# Fitting a nanobody to a DUF5348 protein

A site that mixes nonpolar side chains, charges and exposed backbone poses a chemical problem: a binder must cover the oily parts while giving buried polar groups partners to replace water. Here that site belongs to a DUF5348 domain-containing protein from Bacillota, and the binder is a nanobody (VHH).

Target sequence: MHHVHQLVYCPSSKRWHAYEGENYCCPILAGDVICIRVQDRYFPARVERDTRWYLLIGDDKFVLHPKQKYDTILLF

Starting nanobody: EVQLVESGGGLVQTGDSLRLSCAASGSGSIIDNMAWFRQAPGKQRELVARVNLYGDTHYADFAKVRFTISRDTAKQTVYLQMSSLRPEDTAVYYCAVIAPFQTYWGQGTQVTVSS

Every complex here is a computed model, so every binding outcome is a prediction, not a measurement. Each variant is compared with the parent sequence, the best design so far. Edits are always in the binder, and numbering runs sequentially along each chain, without an antibody scheme.

## Y54G and I98N

The starting nanobody has no reliable pose, so its contacts are unknown. What follows from removing a CDR2 ring and making a CDR3 residue polar?

Prediction: The variant is about level by the score. Its placement stays uncertain, and the parent sequence remains.

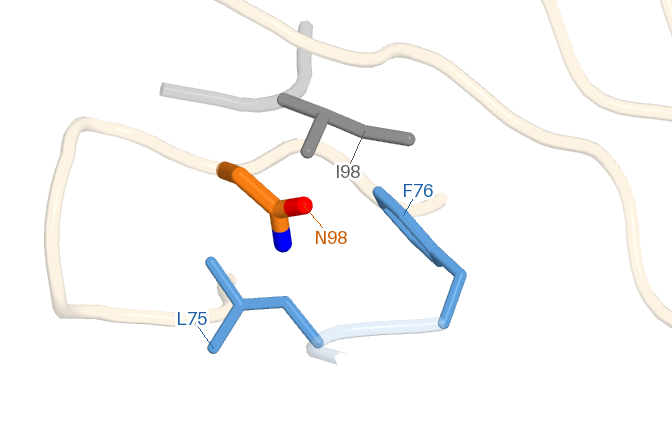
I98N near target L75 and F76, with the old side chain gray, the new orange and the target blue. These views use one predicted model apiece and draw its polar contacts as dashes; the discussion ignores those that don't recur across predictions.

## R50W and H58Y

How does CDR2 fare with tryptophan and tyrosine replacing arginine and histidine?

Prediction: This pair is inferior by the score, with no dependable pose to explain why.

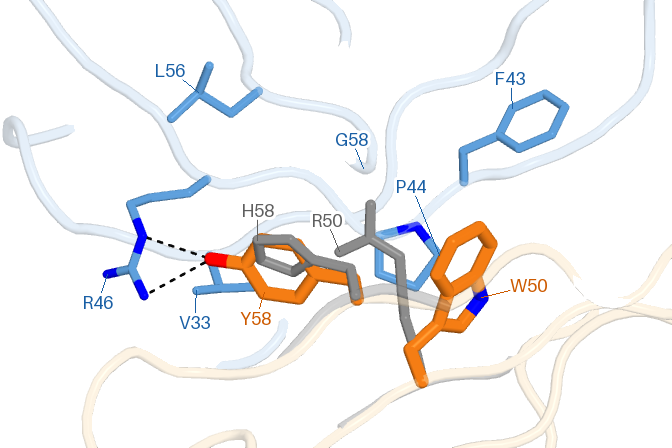
R50W and H58Y near target V33, F43, P44 and R46, with the old binder laid onto the new pose.

## N33Y, N52H and F101Y

What about a polar aromatic side chain in each CDR?

Prediction: The score rates the variant inferior, and its docking remains unresolved.

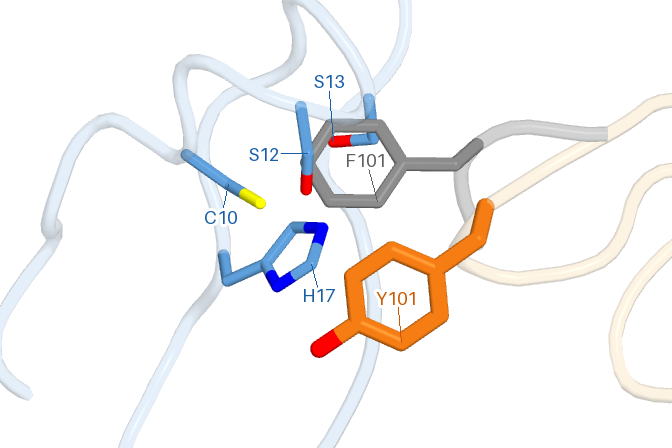
F101Y near target C10, S12, S13 and H17, with the old binder laid onto the new pose.

## D32E, R50N and I98F

What if CDR1 gets a longer acid, CDR2 loses a charge and CDR3 gains a ring?

Prediction: The combination is inferior. No trustworthy pose emerges, and no single edit can be blamed.

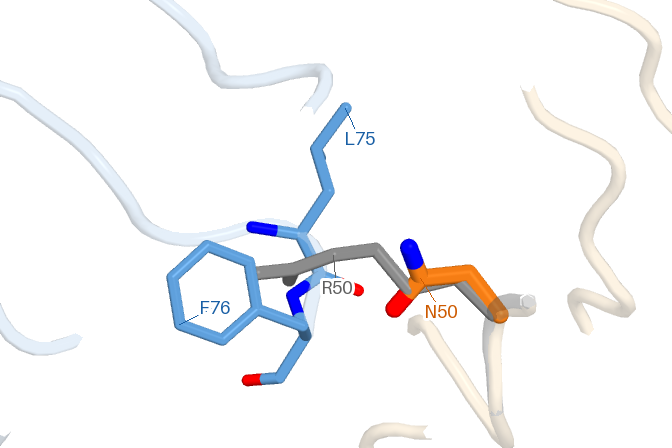
R50N near target L75 and F76, with the old binder laid onto the new pose.

## N33L, R50K and F101L

How do leucines in CDR1 and CDR3 combine with lysine in CDR2?

Prediction: By the score they are inferior, again without a settled pose.

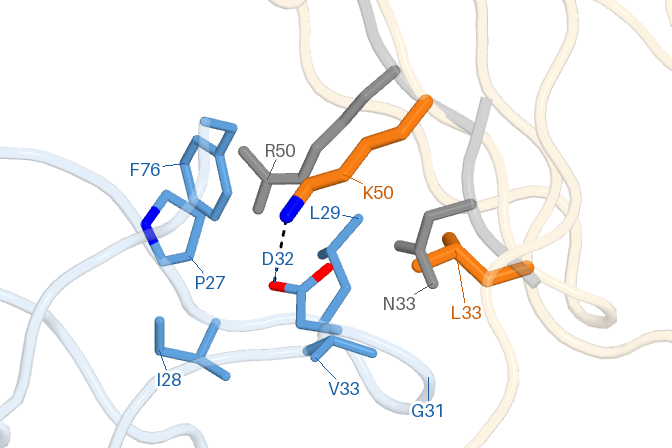
R50K and N33L near target P27, L29, D32, V33 and F76.

## D56K

What does reversing this CDR2 charge do?

Prediction: The variant is far superior by the score and becomes the parent sequence. A credible pose appears, with K56 against target L29. Lysine's hydrocarbon stem probably suits leucine better than a short acid does, and losing a negative charge may also help.

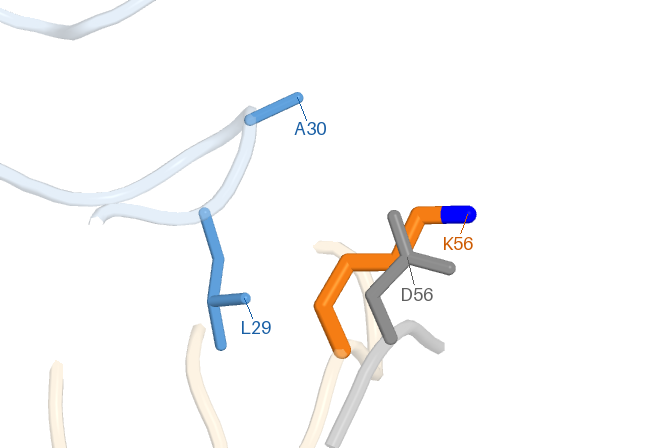
D56K beside target L29 and A30.

## N52T

In CDR2, N52 touches target G31 and hydrogen-bonds to target D32 and the A30 backbone. How does the shorter, branched threonine compare?

Prediction: It is far inferior. T52 keeps the backbone bond and touches target L29, G31 and D32, but the hydrogen bond to D32 goes. Binder Y54, P100 and F101 also lose target R46, V33 and C35, respectively, suggesting a wider disturbance.

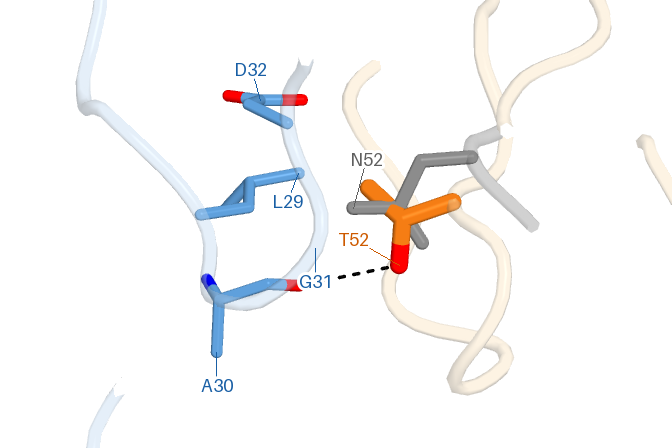
N52T among target L29, A30, G31 and D32.

## N52T, G55D and H58F

Binder G55 has no lasting contact, while H58 rests on target P27. What happens when both change alongside N52?

Prediction: The trio is superior by the score and carries forward. F58 covers target C26 and P27, T52 lies along target L29 through D32, and D55 stays free. Binder N33 gains a hydrogen bond to the target G31 backbone, while binder D32 loses its salt bridge to target R46. Since N52T alone is unfavorable, its companions apparently compensate, perhaps through phenylalanine's broader nonpolar face.

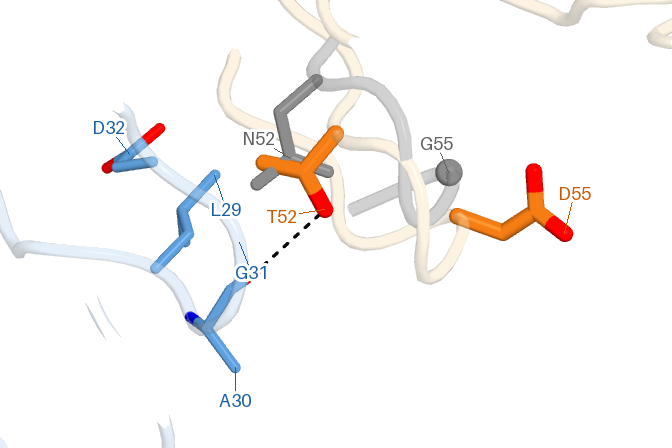
N52T and G55D with target L29, A30, G31 and D32.

## R50E

In CDR2, R50 forms a salt bridge with target D32, hydrogen-bonds to the P27 backbone and touches L29 and F76. What does an acid do here?

Prediction: The variant is far inferior and loses its reliable pose. Glutamate probably repels target D32 and cannot donate the backbone hydrogen bond.

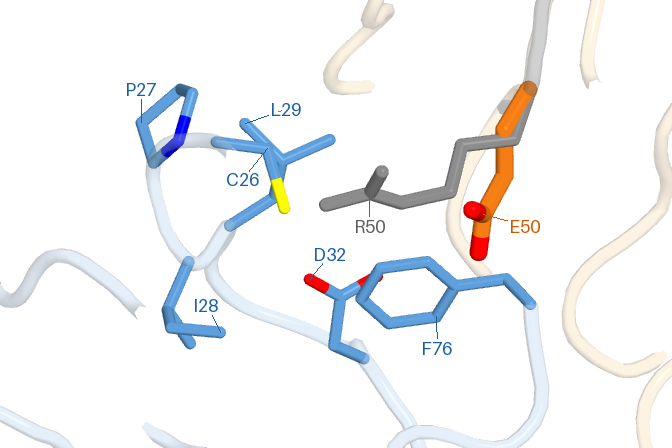
R50E near target P27, L29, D32 and F76, with the variant laid onto the earlier pose.

## T103R

In CDR3, T103 only grazes target L75. What does a long, basic side chain change?

Prediction: Superior by the score, this becomes the parent sequence. R103 settles against L75, probably thanks to its reach. Binder N33 also gains target V33, and binder F101 gains target C35 and Y42.

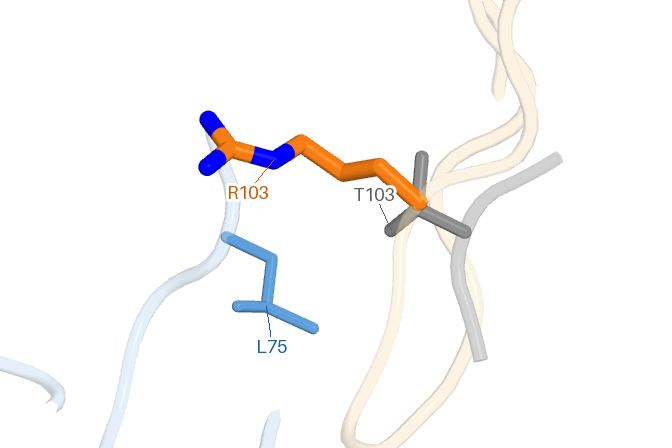
T103R beside target L75.

## N33G

In CDR1, N33 hydrogen-bonds to the target G31 backbone and touches V33. What happens without its side chain?

Prediction: The result is inferior. G33 holds no steady contact, so the loss seems to go uncompensated in this setting.

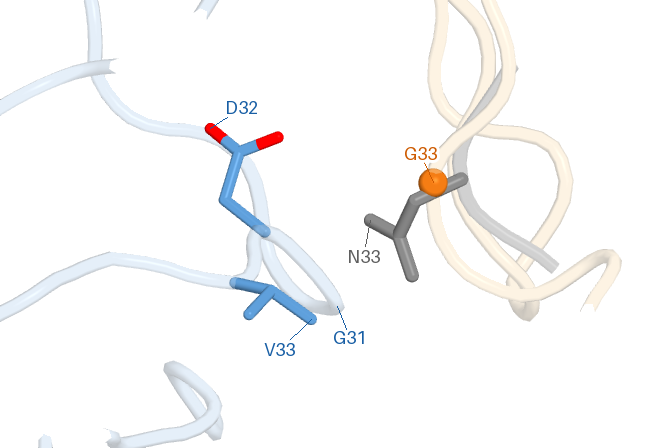
N33G near target G31, D32 and V33.

## T52S, I98V and P100A

Binder T52 lines target L29 through D32, I98 touches target L75 and F76, and P100 meets target V33 and P44. What if all three shrink?

Prediction: The score marks this variant inferior. V98 keeps its partners and S52 its backbone bond, but S52 covers less and A100 disengages. Framework F37 also leaves target F76. Thinner packing may be responsible, though no edit is isolated.

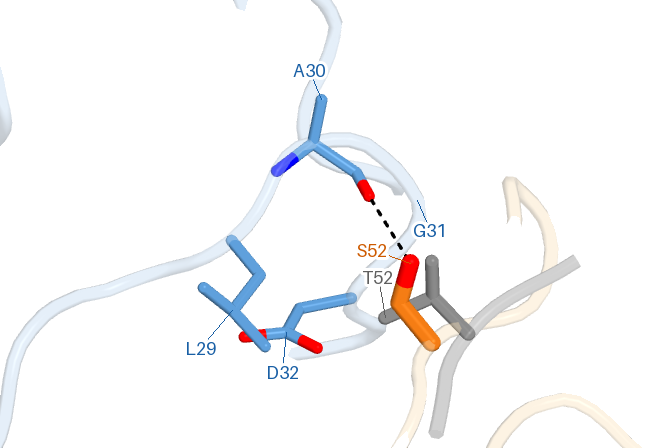
T52S among target L29, A30, G31 and D32.

## F58V

The ring of binder F58 covers target C26 and P27. How does a smaller nonpolar group compare?

Prediction: Valine is far inferior by the score. It touches P27 and L29 but misses C26, while binder R50 loses target L29 and T52 packs less on A30. The ring probably supports neighboring contacts as well as its own.

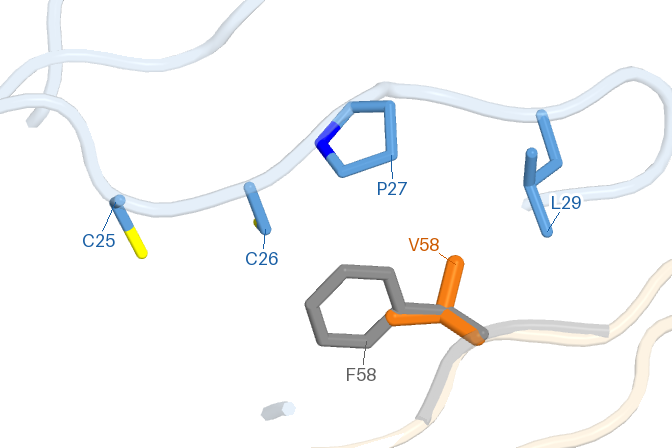
F58V beside target C25, C26, P27 and L29.

## N33G and L53I

Binder N33 and L53 both contact target G31. What follows from trimming one and rebranching the other?

Prediction: The pair is inferior. G33 has no steady partner, I53 meets target R46 instead, and binder R103 gains a hydrogen bond to the target L75 backbone. These gains apparently fail to offset the losses.

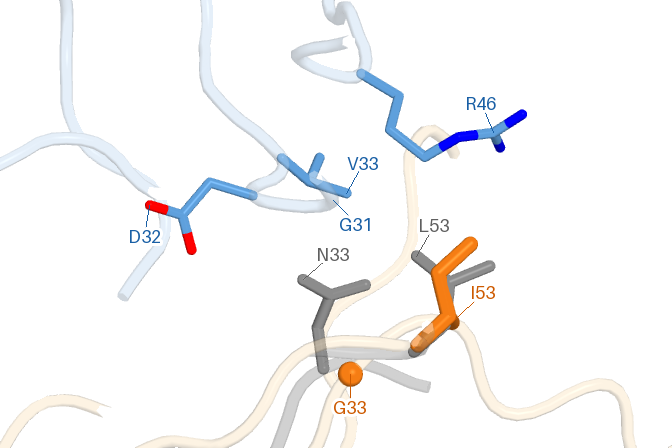
L53I and N33G near target G31, D32, V33 and R46.

## N33R and P100A

Binder N33 and P100 share target V33 as a partner. What if one grows and the other shrinks?

Prediction: This variant ranks as inferior. R33 reaches target F76, A100 loses contact, and binder D32 again pairs with target R46. Binder F101 and R103 also shed contacts, which may contribute.

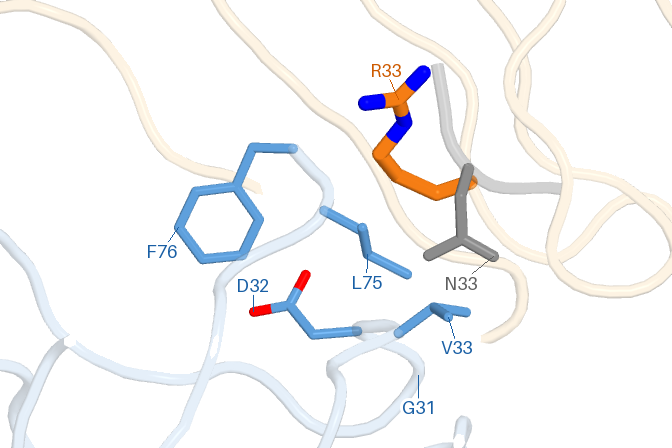
N33R near target G31, V33, L75 and F76.

## P100I

Proline constrains CDR3 and touches target V33 and P44. How does isoleucine compare?

Prediction: It is inferior by the score. I100 finds no stable partner and binder F37 leaves target F76, although binder D32 pairs with target R46. Nonpolar character alone seems insufficient to replace proline.

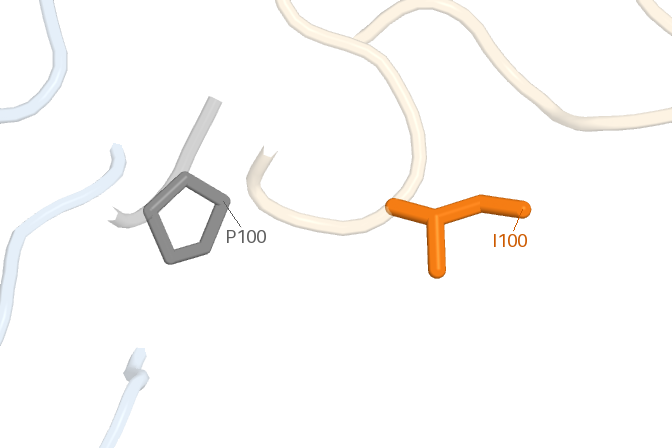
P100I with the old binder laid onto the new pose and no target residue close enough to draw.

## Y54D

In CDR2, Y54 lies against target A30, G31 and E48 and hydrogen-bonds to E48. What does aspartate do here?

Prediction: The variant is far inferior, and its placement becomes uncertain. The edit removes the ring and probably sets a repelling charge beside E48.

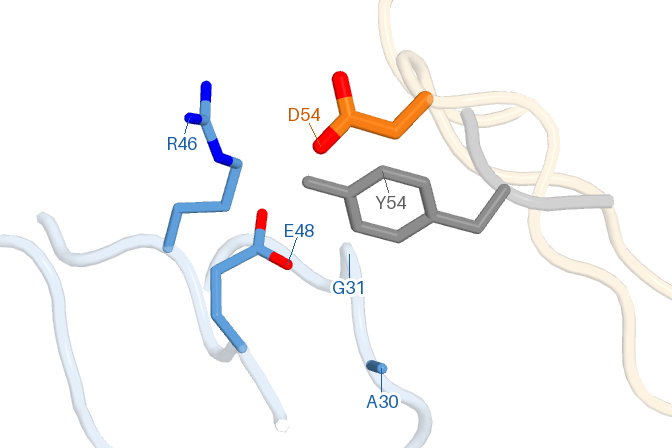
Y54D near target A30, G31, R46 and E48.

## N33G and P100Q

Binder N33 contacts target G31 and V33, and P100 contacts target V33 and P44. How do glycine and glutamine fare together?

Prediction: They are superior by the score, and both are kept. G33 only brushes target F76, and Q100 makes no steady contact. Binder A35 gains target F76, and binder D32 meets target V33 and forms the R46 salt bridge. That bridge also occurs in inferior variants and N33G alone is inferior, so the contacts do not fully explain the gain. The loops may readjust together.

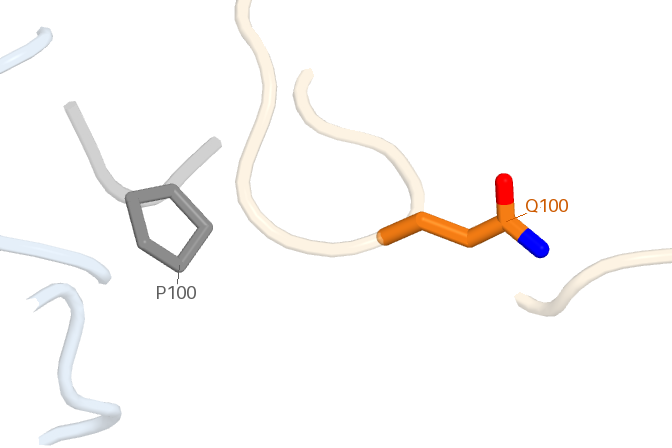
P100Q with the old binder laid onto the new pose and no target residue close enough to draw.

## What the target asks of a binder

The best design carries N33G, N52T, G55D, D56K, H58F, P100Q and T103R. It is far superior to the start by the score, with a confidently predicted interface.

Final nanobody: EVQLVESGGGLVQTGDSLRLSCAASGSGSIIDGMAWFRQAPGKQRELVARVTLYDKTFYADFAKVRFTISRDTAKQTVYLQMSSLRPEDTAVYYCAVIAQFQRYWGQGTQVTVSS

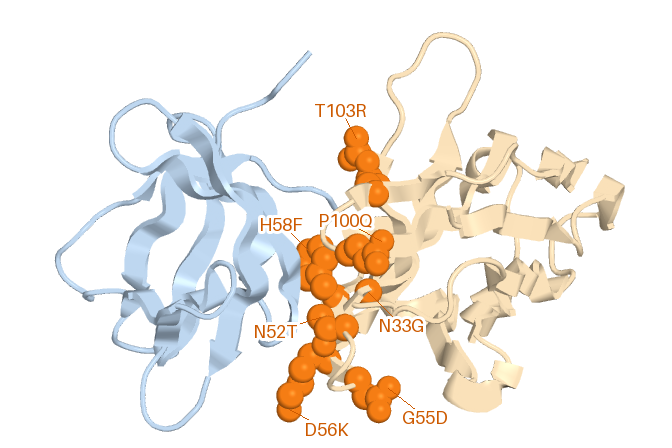
The final complex, with the target pale blue, the binder pale orange and side chains that differ from the start as orange spheres.

The predictions favor a CDR2 that matches both charge and shape: arginine at 50 for target D32 and the P27 backbone, tyrosine at 54 for E48, lysine at 56 against L29, and phenylalanine at 58 over C26 and P27. Position 52 hydrogen-bonds to the target A30 backbone, with threonine favored only alongside G55D and H58F.

The models also favor nonpolar cover for target F76, supplied by binder A35, F37, A96 and I98, and a long arginine at 103 that reaches the target L75 backbone. Binder F101 spans target V33 and P44 through R46, while binder D32 pairs with target R46.

The predictions disfavor acids at binder 50, 54 and 56, valine at 58, and N52T, N33G or P100I on their own. Positions 33, 52 and 100 are best judged together with the edits that accompany them.